# Nanobody mutations against a phage tail assembly protein

An arginine stands partway along a helix rich in basic residues, near the C-terminal end of the target, a phage tail assembly protein.

Target sequence: MNAVIDPKEFDAAQAAAAKAAAAADPYTYTHKLQKPLDYEGKHYESLTFNWGKLTGNDSIAIEAELTALNQPVIIPSMSAGYLIRMACRACTEPIGVDVIGAMSIRDYNTIRTKARNFLLRSDL

Starting nanobody: QVQLQESGGGSVQAGGSLRLSCVASGSSISNYFVDWYRQAPGKQRELVAGISDYGRTDYGDFVKGRFTISRDNAKNTVYLQMDSLKPEDTAVYYCAADPWLATENSDPYWGHGTQVTVSS

Predicted starting complex, target first:
């Protein structure tokens, strides 16, 4: 007996399995800018943040940077300077704080809040 | 989707206490980070306290140990215990729920607010 599977049905099943596997990553956040940004010759419509790639070395580096700017961090989850640098280091595109600072205030506040929520999650 | 309803506001003398409740319906509050915000007339809305889905908390600097946020997932409720109240605490208090596992933008779900008035 030779059962021939329709190639479309086979491809659809594989695509569904791949999508389910990708959706299992709770440490990734994609932010679609409410107001797309053109900044220094680049156009941004969305940014993806991989919070899970951050380590203690990132936190140490952020705190050292802010100390050098005379803005020492007391509570990371309440420090805008810490949170936006954390977001930059988590972003899949190489961006600096100047890109985040050029966003609309609504986009800025949403990204900052998502970074804060990641720090507060106890299962890291 | 979750709906939030605040209660427990009212008028109190300086030095008094109030306990605010934020009751959720339509979904389990255990899936959300929950914050309390406040807004006084003519001022910007400011973060008072937050509690993660696993119970970790943070507080605005002005709280100075006077307020305590807590959650009771069995009652689908988040509380804000406010002690040693000052006239400066007079504001409308709002709870907001933010889904932790959202992989794309989502706005927080907001309650309608409850008035707190502290007389000197």
């Amino acid at each position: 007996m030779n059962a021939v599977i329709d190639p479309k049905e086979f491809d659809a099943a594989q695509a569904a399995a791949a999508k389910a596997a990708a959706a299992a990553d709770p440490y990734t956040y994609t932010h679609k800018l409410q107001k797309p940004l053109d900044y220094e010759g680049k156009h941004y419509e969305s940014l993806t943040f991989n919070w899970g790639k951050l380590t203690g070395n990132d936190s140490i580096a952020i705190e050292a940077e802010l100390t050098a700017l005379n803005q020492p961090v007391i509570i990371p989850s309440m420090s805008a300077g810490y949170l936006i640098r954390m977001a930059c280091r988590a972003c899949t595109e190489p961006i600096g704080v100047d890109v985040i600072g050029a966003m609309s205030i609504r986009d800025y506040n949403t990204i900052r809040t998502k970074a804060r929520n990641f720090l507060l999650r106890s299962d890291l | 989707q979750v709906q939030l309803q605040e209660s427990g506001g009212g008028s109190v003398q300086a030095g008094g206490s109030l306990r605010l409740s934020c009751v959720a319906s339509g979904s389990s509050i255990s899936n959300y980070f929950v914050d309390w915000y406040r807004q006084a007339p003519g001022k910007q809305r400011e973060l008072v306290a937050g509690i993660s889905d696993y119970g970790r908390t943070d507080y605005g600097d002005f709280v100075k140990g006077r307020f305590t946020i807590s959650r009771d997932n069995a009652k689908n409720t988040v509380y804000l215990q406010m002690d040693s109240l000052k006239p400066e605490d007079t504001a409308v208090y709002y709870c907001a729920a933010d889904p932790w596992l959202a992989t794309e933008n989502s706005d927080p779900y907001w309650g309608h607010g409850t008035q707190v008035t502290v007389s000197s």

That arginine is R116. Numbering runs sequentially along each chain and follows no antibody scheme. All structures and binding outcomes here were computed by a predictive model, and none was measured. Each mutant was compared with the reference, the best design at that point. The first reference was the starting nanobody, which could not be placed on the target with confidence.

## CDR3 and the neighbouring CDR1 and CDR2 surface

N105G, in the binder's CDR3, lowered predicted binding. Glycine removed a polar side chain and may have loosened the loop, but neither version had a reliable pose to show this.

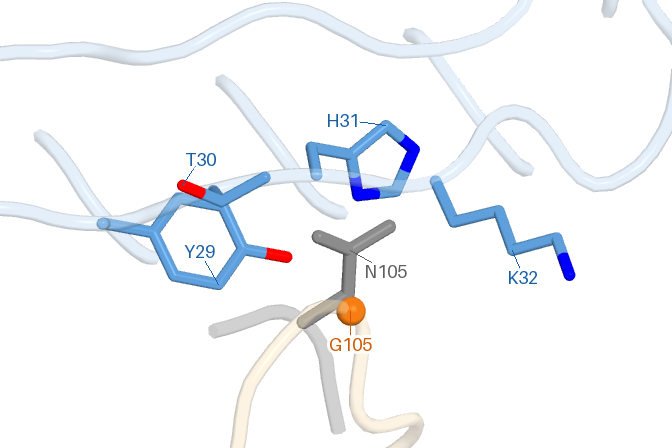
N105G near target Y29, T30, H31 and K32, with the old binder laid onto the new pose (old side chain gray, new orange, target residues blue). These views use one predicted model apiece and draw its polar contacts as dashes; the discussion ignores those that don't recur across predictions.

E104Y, one position earlier, was flagged for a possible loss of predicted affinity. It exchanged an acid for a bulky aromatic ring. The pose remained uncertain, so no contact explained the loss.

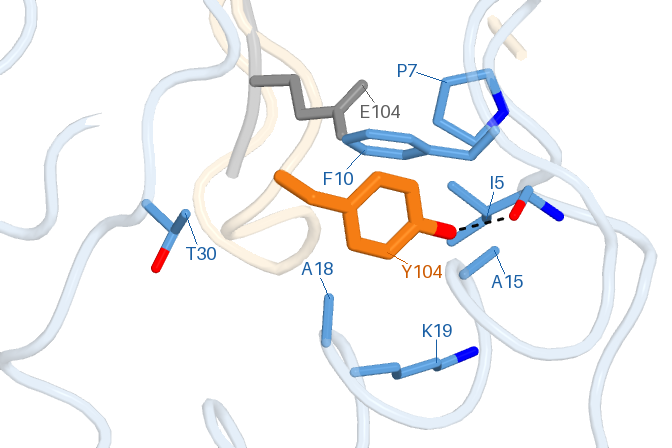
E104Y with target I5, P7, F10, A15, A18, K19 and T30.

The CDR2 mutant G50N, modelled against the target, showed a loss in affinity. Adding a side chain where there had been none may have caused crowding, though neither design docked convincingly.

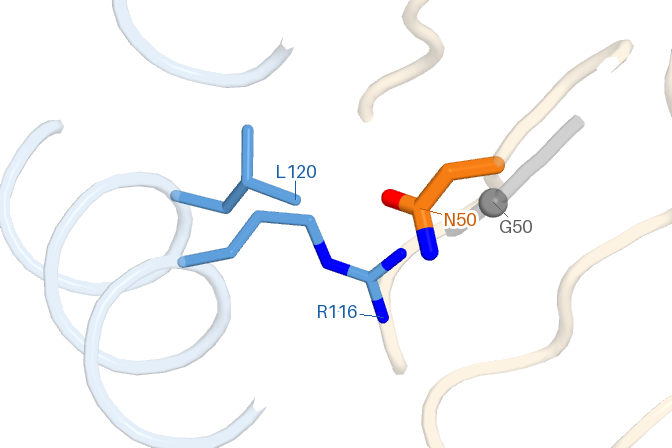
G50N with target R116 and L120.

D35N, in CDR1, yielded a binder predicted to grip about as firmly as the reference. It removed a charge while keeping the residue's shape, left the pose unresolved and was not kept.

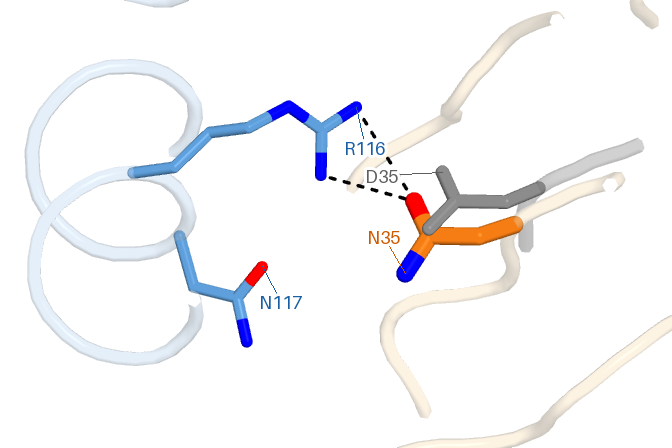
D35N with target R116 and N117.

In CDR2, S52M lowered predicted binding. A small hydroxyl side chain became a long hydrophobic one, with no dependable contacts to say why that fared worse.

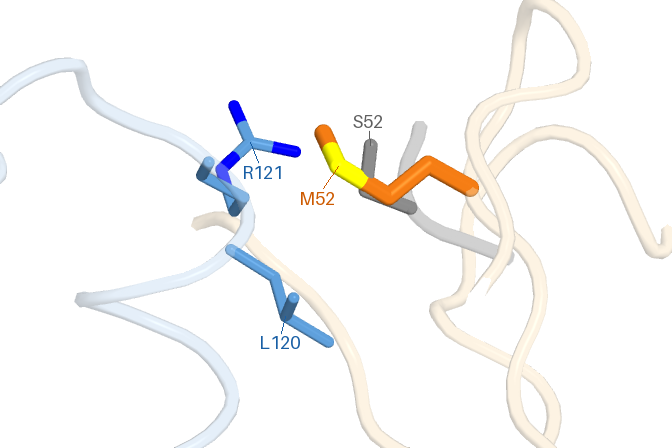
S52M with target L120 and R121.

D58Y, also in CDR2, drew a flag for a possible loss of computed affinity. It removed a negative charge and added bulk, and without a settled pose the two effects could not be separated.

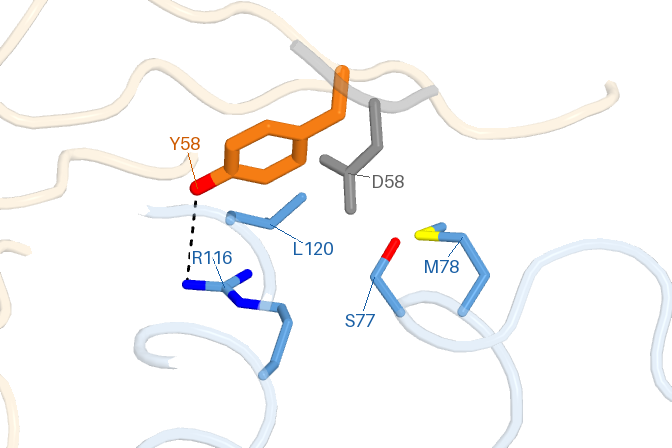
D58Y with target S77, M78, R116 and L120.

Mutant D35H came out with a loss in predicted affinity, again with no trustworthy pose. Since asparagine had been tolerated at this CDR1 position, the ring's size or shape was a likelier cause than the missing charge.

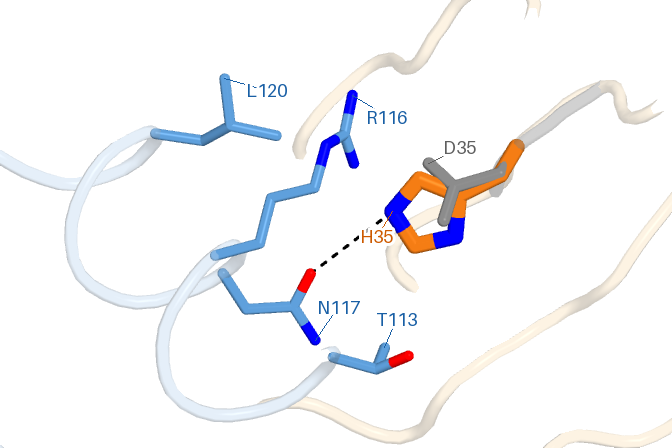
D35H with target T113, R116, N117 and L120, the old binder laid onto the new pose.

N105S gave a binder expected to hold the target about as firmly as the reference, and was not kept. Its placement stayed uncertain. Taken with N105G, it suggested that this CDR3 position suited a small polar side chain better than none.

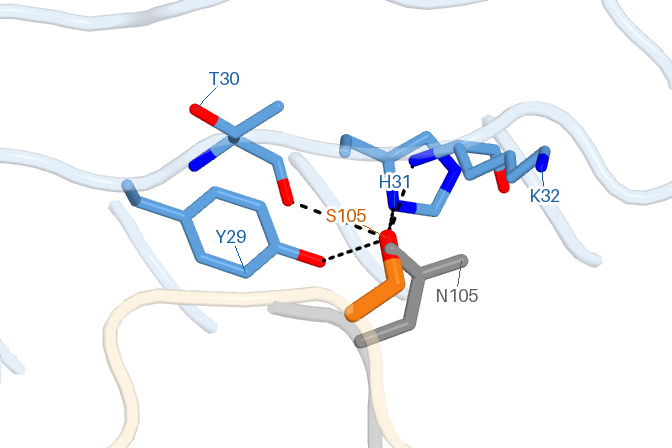
N105S with target Y29, T30, H31 and K32.

Back in CDR2, G50Y lowered predicted binding. No reliable contacts emerged, but an amide and a ring had now both fared worse than glycine, consistent with limited room.

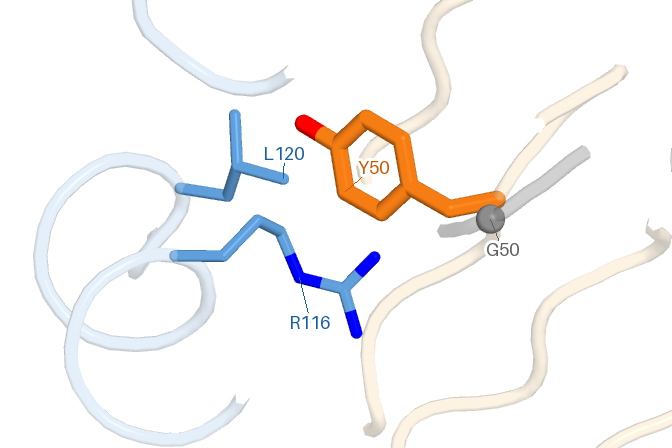
G50Y with target R116 and L120.

The CDR2 mutation R56M registered as possibly neutral for predicted affinity. This mutant could be placed, with methionine lying against target L120 and D123. Those contacts brought no clear advantage, and it was not kept.

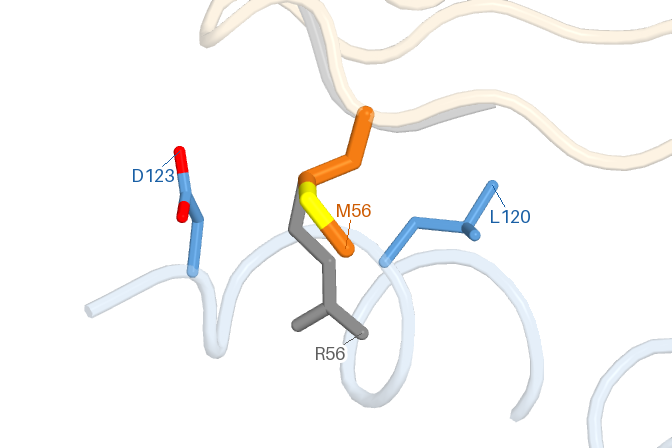
R56M with target L120 and D123, the old binder laid onto the new pose.

Mutant D107P, in CDR3, showed a loss in modelled affinity. Proline removed an acid and restricted the backbone, but the pose was too uncertain to implicate either change.

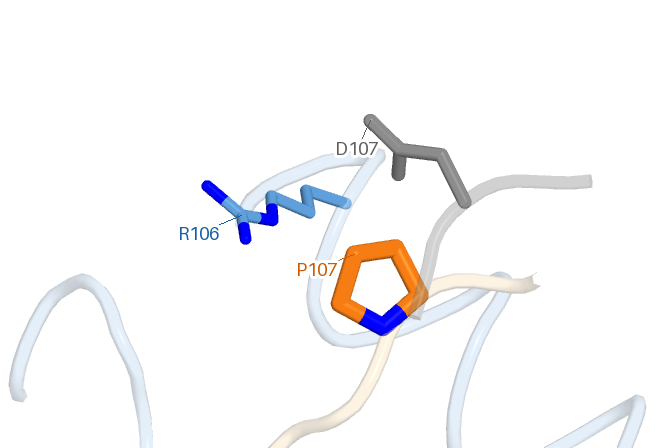
D107P with target R106.

E104D yielded a binder predicted to grip about as firmly as the reference. The shorter CDR3 acid only grazed target Y29 and T30. Unlike tyrosine, it preserved the charge and added no bulk, which may be why it was tolerated. The starting design remained the reference.

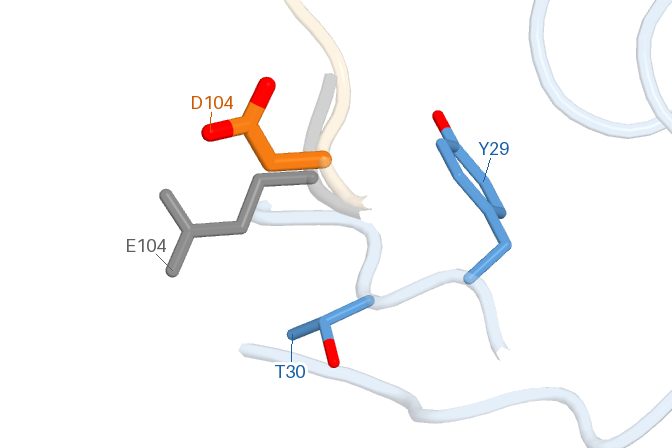
E104D with target Y29 and T30.

In the same loop, L101G raised predicted binding and became the reference. The binder now took a defined pose, although G101 made no lasting contact with the target. The benefit was presumably indirect: removing the leucine may have cleared an obstruction or let CDR3 bend differently.

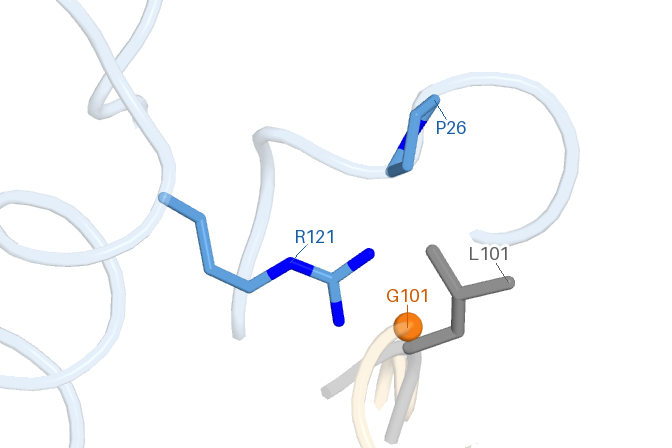
L101G with target P26 and R121.

## The face opposite target R116 and N117

G50N, tried now alongside G101, was flagged for a large loss of predicted affinity. In the reference, G50 of CDR2 just brushed target R116; with asparagine, the binder could no longer be placed reliably. Like both earlier substitutions here, this suggested little space for a side chain beside the arginine.

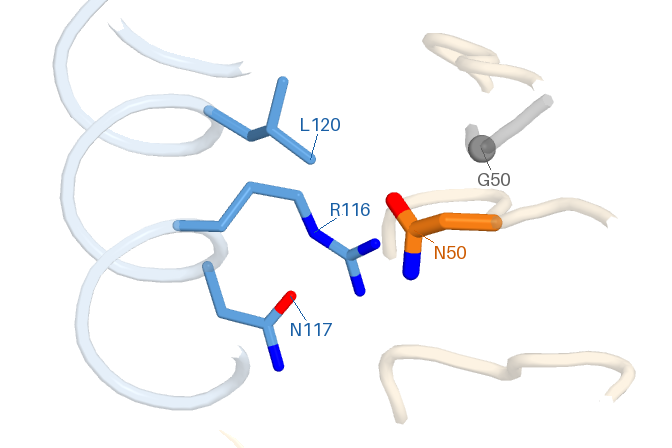
G50N with target R116, N117 and L120.

The CDR1 mutant F33L, modelled against the target, showed a gain in affinity and was carried forward with L101G. Leucine rested against target N117, as phenylalanine had. The new contacts came from binder D98, which settled against target T113 and K114 and formed a backbone hydrogen bond to N117. The smaller side chain may have let CDR3 approach the helix more closely.

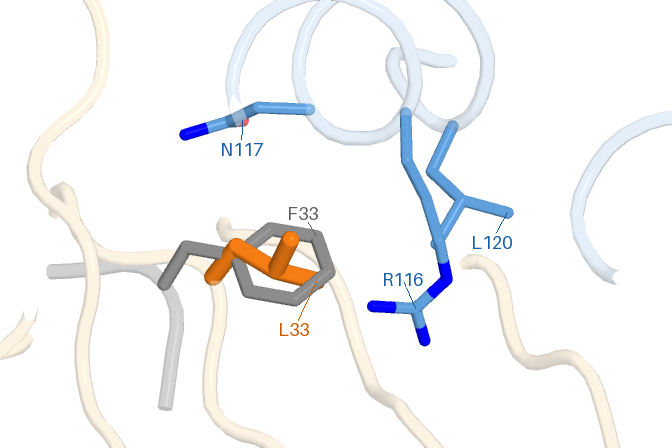
F33L with target R116, N117 and L120.

P99R, in CDR3, yielded a binder predicted to grip far more firmly than the reference, and it too was kept. Proline had made a backbone hydrogen bond to target N117, whereas arginine only skimmed K114 and N117.

Elsewhere, binder Y37 gained a hydrogen bond to target R112, and binder E104 packed against T30. Binder S52 traded a hydrogen bond to the L120 backbone for packing against R121, while binder Y54 and N105 lost their packing with D123 and H31, respectively. The arginine's own contacts did not explain the gain. Releasing proline's constraint on the backbone may have allowed the wider interface to reseat.

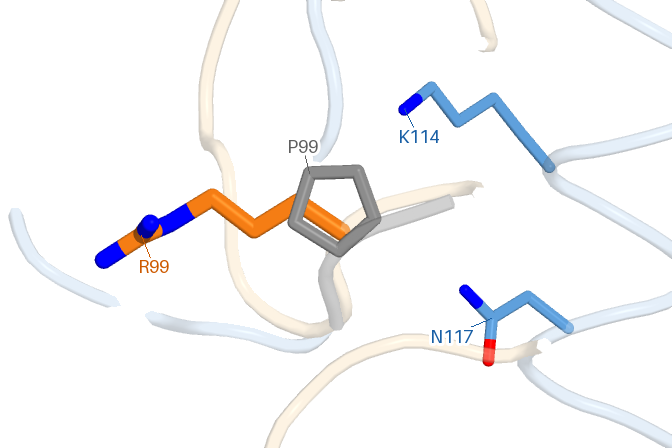
P99R with target K114 and N117.

## Binder acids along the basic helix

In CDR2, D58N sharply lowered predicted binding. Aspartate had formed a salt bridge with target R116, hydrogen-bonded to S77 and lain against M78 and L120. Asparagine kept all these partners, but the salt bridge became a hydrogen bond.

Binder Y54 gained a hydrogen bond to target R121 and binder N105 packed against K32, while the Y37 bond to R112 and the S52 packing with R121 disappeared. Because the two side chains are so alike in shape, charge was the probable cause, which also fitted the earlier loss with D58Y.

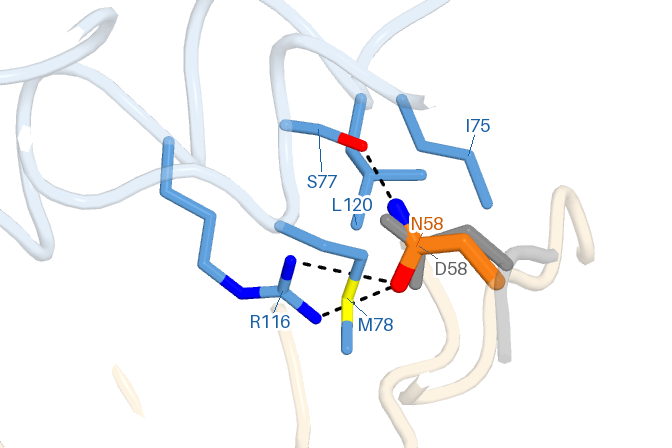
D58N with target I75, S77, M78, R116 and L120.

D98T, in CDR3, drew a flag for a large loss of predicted affinity. Aspartate had packed against target T113 and K114, formed a salt bridge with K114 and hydrogen-bonded to N117 through both backbone and side chain. With threonine, no dependable pose remained. A neutral, branched residue probably could not sustain that network.

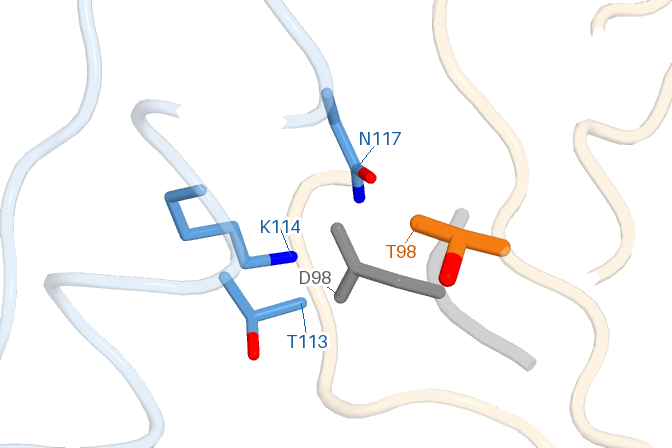
D98T with target T113, K114 and N117.

## The whole interface

The best design combined F33L, P99R and L101G. It had a confidently modelled interface and was predicted to bind far better than the starting nanobody.

Final sequence: QVQLQESGGGSVQAGGSLRLSCVASGSSISNYLVDWYRQAPGKQRELVAGISDYGRTDYGDFVKGRFTISRDNAKNTVYLQMDSLKPEDTAVYYCAADRWGATENSDPYWGHGTQVTVSS

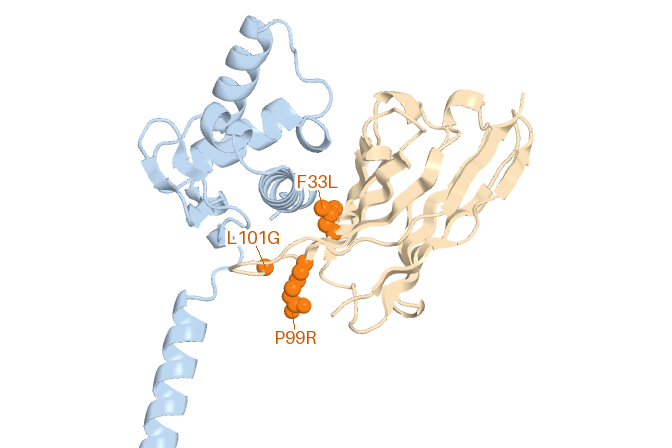
The final complex, with the target pale blue, the binder pale orange and the side chains that differ from the start as orange spheres.

The predictions favored acidic side chains facing the target's basic helix. The strongest evidence was for binder D58, paired with target R116, and binder D98, paired with K114; neutral replacements at either were costly. Binder D35, D53 and D107 formed further salt bridges with target R116, R121 and R106, respectively, although no mutant showed those charges to be necessary.

Around these pairs, binder L33 lay against target R116 and N117, and framework L47 against M78 and R116. Binder W100 spread its ring across target P26, Y27, N117, F118 and R121, while binder T103 and N105 made backbone hydrogen bonds with T30 in the target's strand. L47, W100 and T103 were never varied, so their roles rested on the modelled structure alone.

The three retained mutations added little direct contact and seemed to help the rest of the binder fit. Overall, the predictions favored aspartate at binder positions 58 and 98, glycine at 50 and 101, leucine over phenylalanine at 33, and arginine over proline at 99. They argued most strongly against neutralizing those two acids or adding a side chain at 50. On the poorly placed starting design, they also disfavored extra bulk at 35, 52 and 104, glycine at 105 and proline at 107.